A binder at this site had to satisfy two kinds of chemistry at once. The target, a DUF433 domain-containing protein from Cyanophyceae, presented aromatic and aliphatic side chains that shed water readily, alongside charged and polar groups that are costly to bury without a partner. All structures and binding effects described here were inferred by computation, and none was observed in an experiment.

The target sequence: MQTIVDISTLITQTHGICGGRPRIAGTRTTVQTIAVDFNAGMKPEEIIQQRPHLDLAKVYAALAYYYSNKELIDLEITNYYQDFAHLEASYANR

The starting design, a 72-residue minibinder: MKYEVRFSPDVEKKDAEIIREEIQNAPDLESLVFKTKNGNLFFYLKRGGVTIFFDLEDGPNTVFVKPIDKSQ

Folding the sequences together gives this model.
């Protein structure tokens, strides 16, 4: 039996999972990760390649969430790359 | 534990072979992870004098690996 999906259930936040960041429900794929791929020029059809835990509905939900919360998510993306830069520099000094 | 490991096209074949081996031989995925103060998780591997950082997503039985690429 097929049910109507409430799109709001496709994206969730859970304390302790992915730092509490918005993610696709049932996965550790964050809205942030989808936004980065999309901003790099990947189409939703390309984003789901090799990711059997995703489909177009989930990707479009993540993008809708991103554009509805763009300033906040863009800050999360900036923090992600700052964290990576600090981590990478730490390993270069070892 | 055994995962189906998938790779983005941006991961070179030689790196993919090493990464797959490490993921499948690890006692758990958390042994391959750095968690930062901001709650970000970064996966890294150091092997043969090479350090590789990668991003990892998962579903029930699958991990997807891609390089960390900050720029266009």
């Amino acid at each position: 039996m097929q049910t109507i999906v409430d799109i709001s259930t496709l994206i969730t936040q859970t304390h302790g999972i992915c730092g509490g960041r918005p993610r696709i429900a049932g996965t550790r794929t964050t809205v942030q990760t989808i936004a980065v791929d999309f901003n790099a020029g990947m189409k939703p059809e390309e984003i789901i390649q090799q990711r059997p835990h995703l489909d177009l509905a989930k990707v479009y939900a993540a993008l809708a969430y991103y554009y509805s919360n763009k300033e906040l998510i863009d800050l999360e993306i900036t923090n992600y790359y700052q964290d990576f830069a600090h981590l990478e520099a730490s390993y270069a000094n070892r | 534990m055994k995962y189906e490991v998938r790779f983005s096209p941006d991961v070179e074949k030689k790196d993919a072979e090493i990464i797959r081996e490490e993921i499948q031989n690890a006692p758990d995925l958390e042994s391959l992870v750095f968690k930062t103060k901001n709650g970000n998780l970064f996966f890294y591997l150091k092997r043969g004098g090479v350090t590789i950082f990668f991003d990892l997503e998962d579903g029930p039985n699958t991990v997807f690996v891609k390089p960390i690429d900050k720029s266009q």

The binder met the target's helices and loops with its β-strands and their adjoining loops. Each variant was made from the best design so far and compared with it.

The first edit, Asp58→Ile, replaced a fourth-strand residue that formed a salt bridge with target Arg28. Introducing it raised the predicted affinity, and it was carried forward. Isoleucine still lay against Arg28, and new contacts appeared elsewhere, including a hydrogen bond from binder Asn40 to target Gln32. An exposed salt bridge is often worth little, so covering arginine's hydrocarbon stem may have served better.

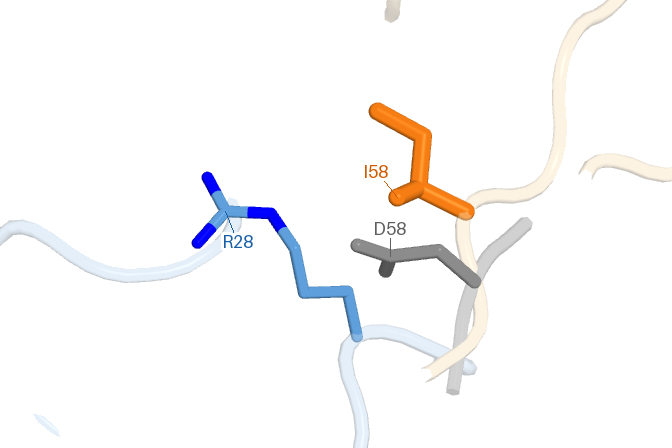
Asp58→Ile beside target Arg28, with the old side chain gray, the new one orange and target residues blue. In every panel, a dashed line is a polar contact in that particular model; the discussion ignores those that don't recur across predictions.

Lys66→Trp + Gln72→Ile changed a fifth-strand lysine, salt-bridged to target Asp37 and close to target Arg51, and the terminal glutamine, which touched target Tyr81. The computed effect on binding was strongly unfavorable, and the pair was dropped. No reliable bound arrangement emerged. Depriving Asp37 of its partner was a plausible cause, but the edits could not be judged separately.

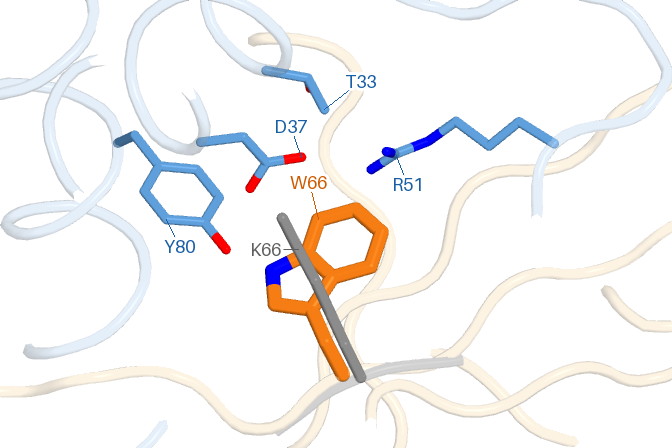
Lys66→Trp with target Thr33, Asp37, Arg51 and Tyr80.

Asn40→Thr shortened a third-strand residue that rested on target Tyr80 and hydrogen-bonded to target Arg21, Gln32 and Asp83. The predicted effect was weaker binding, so asparagine stayed. Threonine kept the Arg21 bond and the Tyr80 contact but lost the other bonds. Its short, branched side chain probably reached less well into this polar cluster.

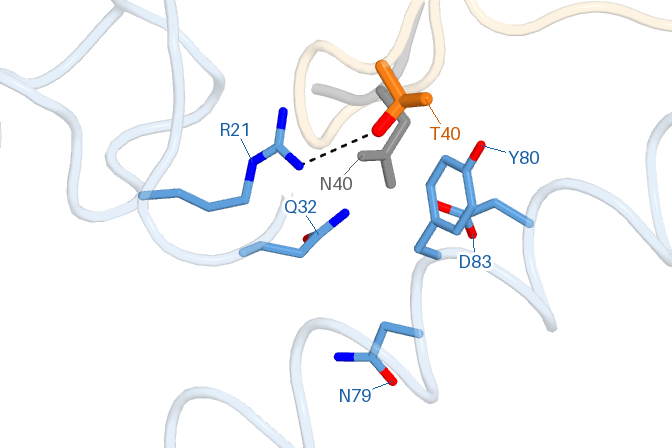
Asn40→Thr among target Arg21, Gln32, Tyr80 and Asp83.

Phe53→Gln replaced a fourth-strand ring that lay against target Phe84, Leu87, Glu88 and Tyr91. When it was modeled, the complex was severely destabilized, and the edit was discarded. The binder could no longer be placed with confidence. A flexible amide was presumably a poor substitute for a flat, nonpolar ring on this largely hydrophobic helix face.

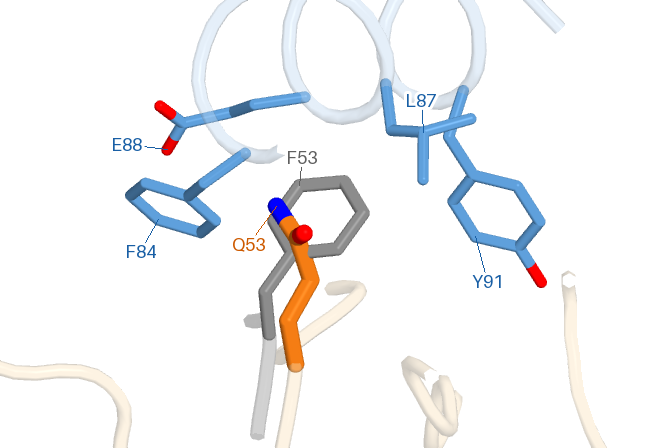
Phe53→Gln facing target Phe84, Leu87, Glu88 and Tyr91.

Asn40→Gly removed the side chain that linked target Arg21, Gln32 and Asp83 and touched Tyr80. This was predicted to make the binder inferior to the best design so far, and it was not kept. Glycine only grazed Arg21 and Tyr80. As with threonine, the position seemed to need more reach, although added backbone flexibility may also have cost something.

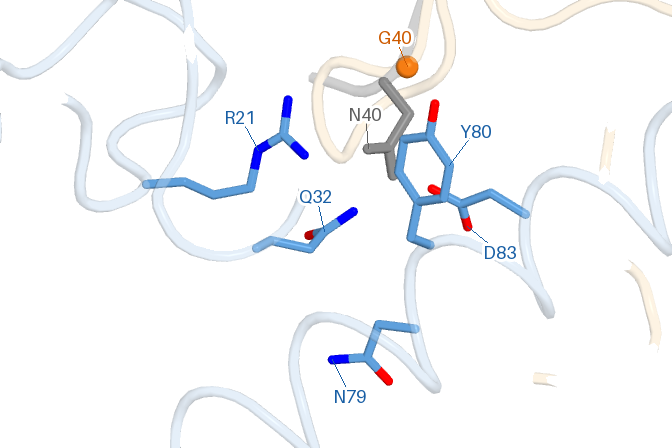
Asn40→Gly among target Arg21, Gln32, Tyr80 and Asp83.

Tyr44→Phe took the hydroxyl off a third-strand ring touching target Tyr91. Affinity was predicted to stay about where it was, and tyrosine was retained. Phenylalanine made the same contact, suggesting that the hydroxyl added little.

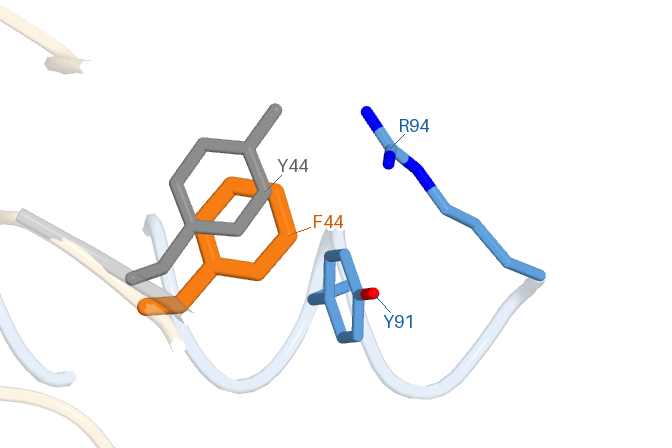
Tyr44→Phe near target Tyr91 and Arg94.

Arg6→Gln altered a first-strand residue that stretched across target Gln50 and Pro52. Introducing it lowered the predicted affinity, so it was set aside. Glutamine touched Gln50 but no longer Pro52, and binder Asn40 lost its bond to target Gln32. Arginine's length probably let it cover more of this target loop.

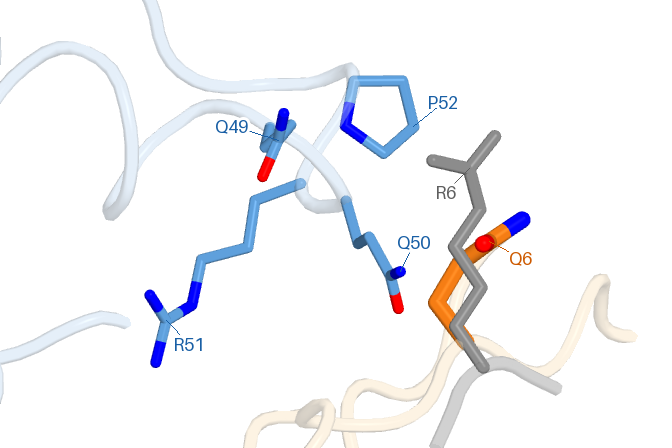
Arg6→Gln beside the target loop from Gln49 to Pro52.

Ile68→Trp enlarged a loop residue in contact with target Tyr80 and Phe84. The computed effect on binding was essentially nil, and isoleucine stayed. Tryptophan additionally reached target Asp83 and Leu87, but binder Phe34 lost touch with Leu87, and binder Asn40 and Phe42 with Tyr80. The large ring seemed to take over surface that its neighbors had already covered.

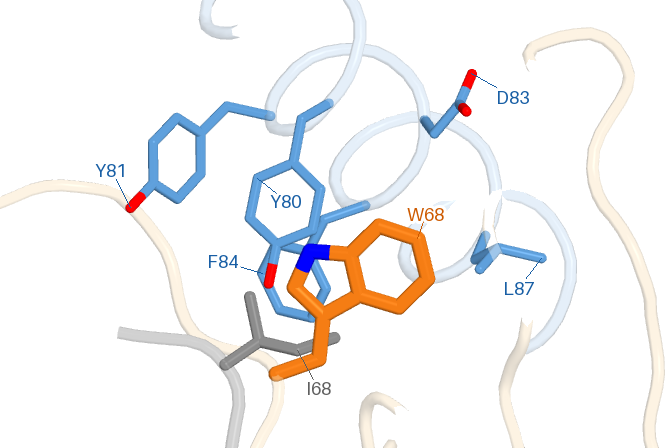
Ile68→Trp with target Tyr80, Tyr81, Asp83, Phe84 and Leu87.

Glu57→Ile + Lys66→Tyr replaced two charged residues. Glu57, on the fourth strand, touched target Thr33 and paired with target Arg51, while Lys66 paired with target Asp37. Each also sat near the target residue of its own charge. The expected effect was much weaker binding, and neither edit was kept. The prediction settled on no trustworthy complex. Losing both salt bridges may have outweighed any relief from repulsion, though neither edit could be singled out.

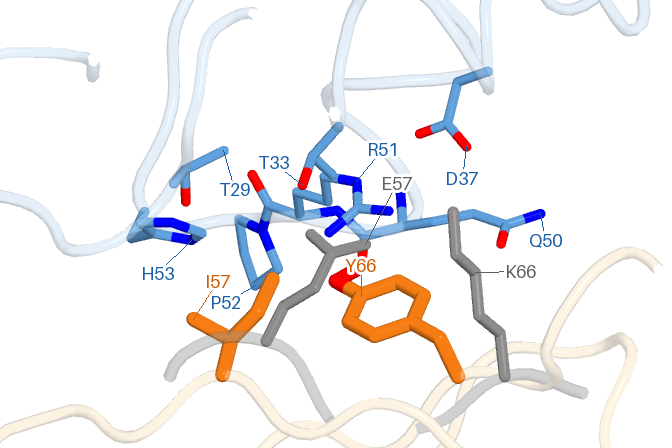
Glu57→Ile + Lys66→Tyr near target Thr33, Asp37 and Arg51.

Phe42→Glu swapped out a third-strand ring nestled among target Tyr80, Asp83, Phe84 and Leu87. In the model the complex was greatly destabilized, so phenylalanine remained. No dependable binding geometry was found. The edit probably did double damage, removing nonpolar surface and placing a negative charge beside Asp83.

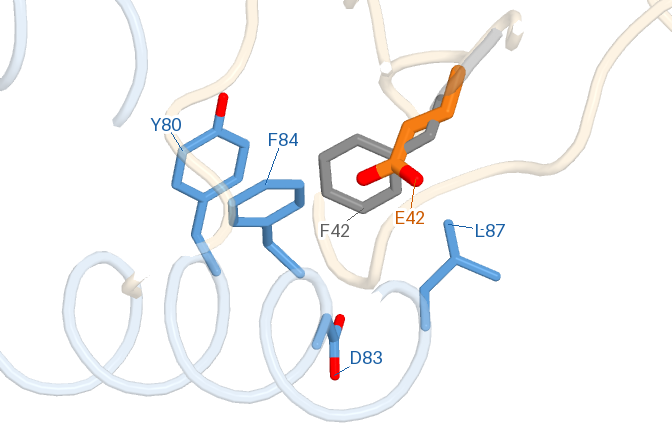
Phe42→Glu, laid onto the earlier design's pose, with target Tyr80, Asp83, Phe84 and Leu87.

Thr51→Met + Glu57→Trp changed two fourth-strand residues, a threonine against target Tyr91 and the glutamate paired with target Arg51. The resulting binder was expected to be far inferior to the best design so far and was abandoned. Its position on the target was too uncertain for contacts to be read. This was another setback involving Glu57, which hinted that its charge mattered, but again a second edit clouded the cause.

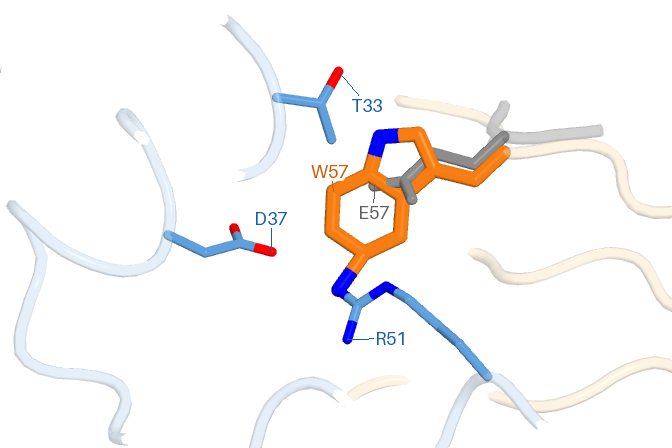
Glu57→Trp with target Thr33, Asp37 and Arg51.

Gly59→Glu added a side chain at a fourth-strand position that had only brushed target His53. Affinity was predicted to increase, and the edit joined Asp58→Ile in the best design so far. Glutamate lay against target Thr27, Arg28 and His53, hydrogen-bonding to the backbone of Arg28 and Thr29 and to the Thr29 and His53 side chains. A carboxylate suits such hydrogen-bond donors, and filling this vacancy apparently outweighed some contacts lost elsewhere.

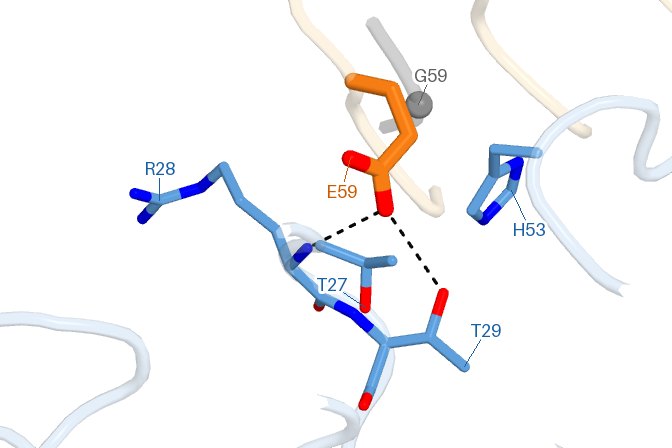
Gly59→Glu with target Thr27, Arg28, Thr29 and His53.

Phe42→Leu + Lys46→Met changed the ring seated among target Tyr80, Asp83, Phe84 and Leu87, along with a third-strand lysine touching target Tyr91. Introducing the pair sharply lowered the predicted affinity, and it was rejected. Leucine made only glancing contact with Tyr80, Phe84 and Leu87, and methionine had no stable partner. Hydrophobicity without the ring's size and shape may have been insufficient at position 42, although Lys46→Met could have shared the blame.

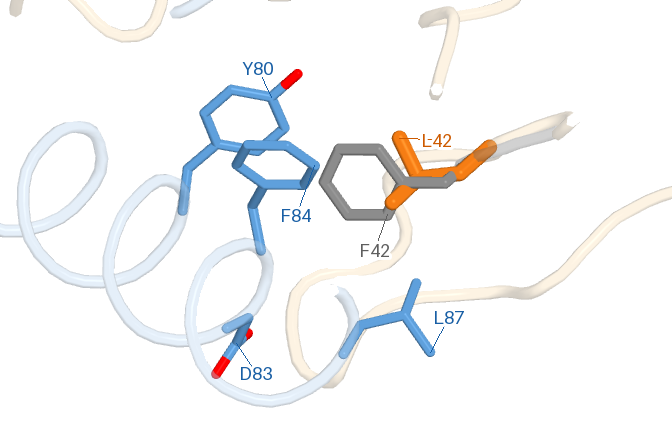
Phe42→Leu with target Tyr80, Asp83, Phe84 and Leu87.

Arg6→Ile revisited the arginine spanning target Gln50 and Pro52, which by then also hydrogen-bonded to Gln50. The computed effect on binding was unfavorable, so arginine stayed. Isoleucine kept Pro52 and lost Gln50, the reverse of glutamine. Both results suggested that a long side chain was needed to span the two.

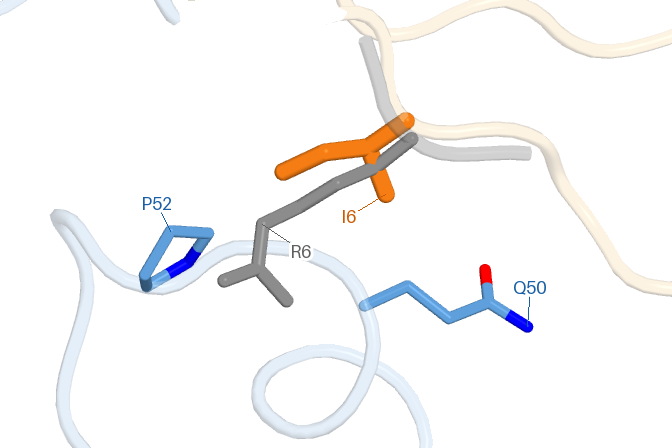
Arg6→Ile beside target Gln50 and Pro52.

Asn38→His changed a loop residue that touched target Asn79, hydrogen-bonded to target Asp83 and bound target Arg21 through its backbone. Binding was predicted to be neither stronger nor weaker, and the edit was not adopted. Histidine reproduced all these contacts, probably because its ring can donate a hydrogen bond much as an amide does.

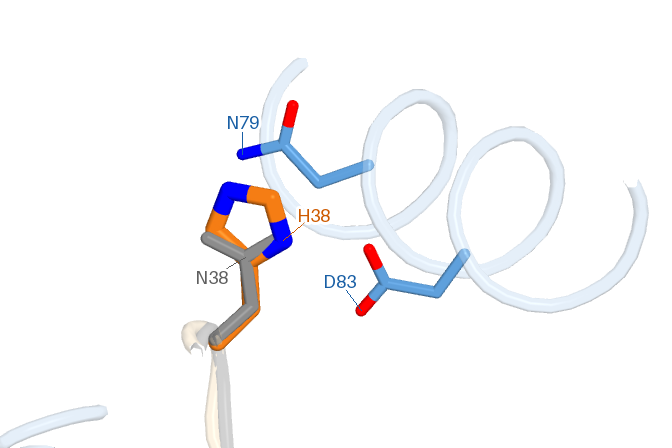
Asn38→His near target Asn79 and Asp83.

Tyr44→Glu put a carboxylate in place of the ring touching target Tyr91. The modeled complex was largely unaffected, and tyrosine again stayed. Glutamate maintained the contact and added a hydrogen bond to Tyr91. Together with the phenylalanine variant, this suggested a tolerant position where an aromatic ring was optional.

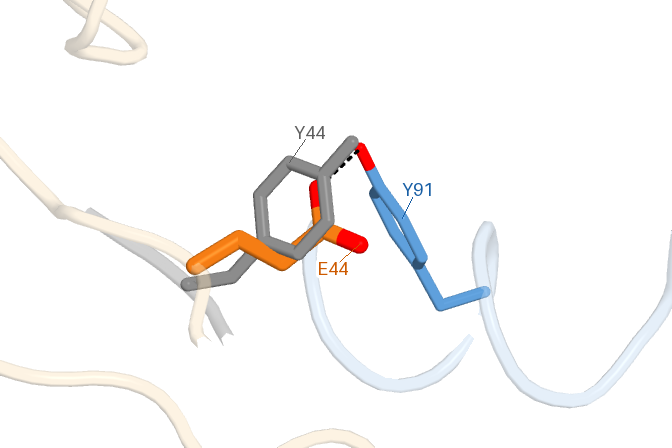
Tyr44→Glu beside target Tyr91.

Asn40→Asp gave a negative charge to the residue bonded to target Arg21, Gln32 and Asp83. This was expected to leave the binder on par with the best design so far, which was retained. Aspartate kept the Tyr80 contact and formed a salt bridge with Arg21, but lost the other bonds and sat near the like-charged Asp83. Unlike threonine and glycine, it preserved asparagine's shape, and the salt bridge may have offset its losses.

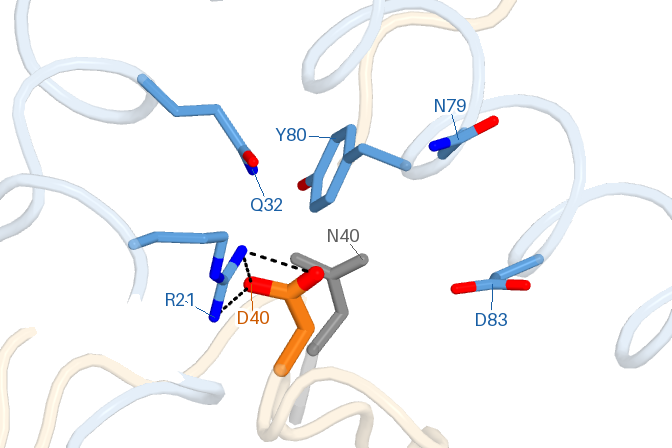
Asn40→Asp among target Arg21, Gln32, Tyr80 and Asp83.

Lys66→Arg + Asp69→Arg changed the lysine paired with target Asp37 and a loop aspartate that only skimmed target Ala40 and Tyr81. Affinity was predicted to increase, and both edits were kept. Each arginine lay against Asp37 and formed a salt bridge with it. Arg69 also reached target Ala40 and Met42 and bonded to Tyr81 through its backbone, while binder Gln72 gained a backbone hydrogen bond with target Asn39. More positive charge around Asp37 probably helped, despite Arg66 remaining near target Arg51, but the credit belonged to the pair.

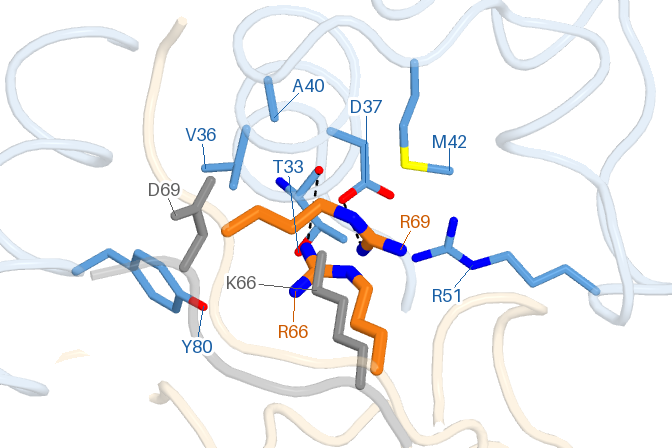
Lys66→Arg + Asp69→Arg with target Asp37, Ala40, Met42 and Arg51.

The best design overall carried Asp58→Ile + Gly59→Glu + Lys66→Arg + Asp69→Arg. It was predicted to bind far better than the starting design, with a confidently modeled interface.

Its sequence: MKYEVRFSPDVEKKDAEIIREEIQNAPDLESLVFKTKNGNLFFYLKRGGVTIFFDLEIEPNTVFVRPIRKSQ

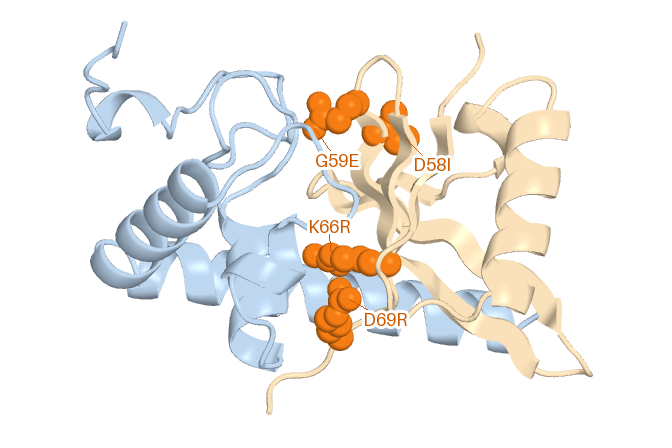
The final complex, with the target pale blue, the binder pale orange and the side chains that differ from the start as orange spheres.

Taken together, the predictions favored aromatic rings at binder positions 42 and 53, covering the target helix face around Phe84 and Leu87. Beside them, binder position 40 suited asparagine or the similarly shaped aspartate, facing target Arg21 and Tyr80. Along the target's loops, the models favored a long arginine at binder position 6 across Gln50 and Pro52, isoleucine at 58 against Arg28, and glutamate at 59 among Thr27, Arg28 and His53. They also favored complementary charges, with arginines at binder positions 66 and 69 around target Asp37 and binder Glu57 opposite target Arg51, although that evidence came only from paired edits. Binder positions 38, 44 and 68 tolerated the substitutions tried without a predicted gain. The changes to avoid, by these predictions, were polar or charged replacements for the two central rings, shorter side chains at 6 and 40, and probably bulky uncharged residues in place of the salt bridges at 57 and 66.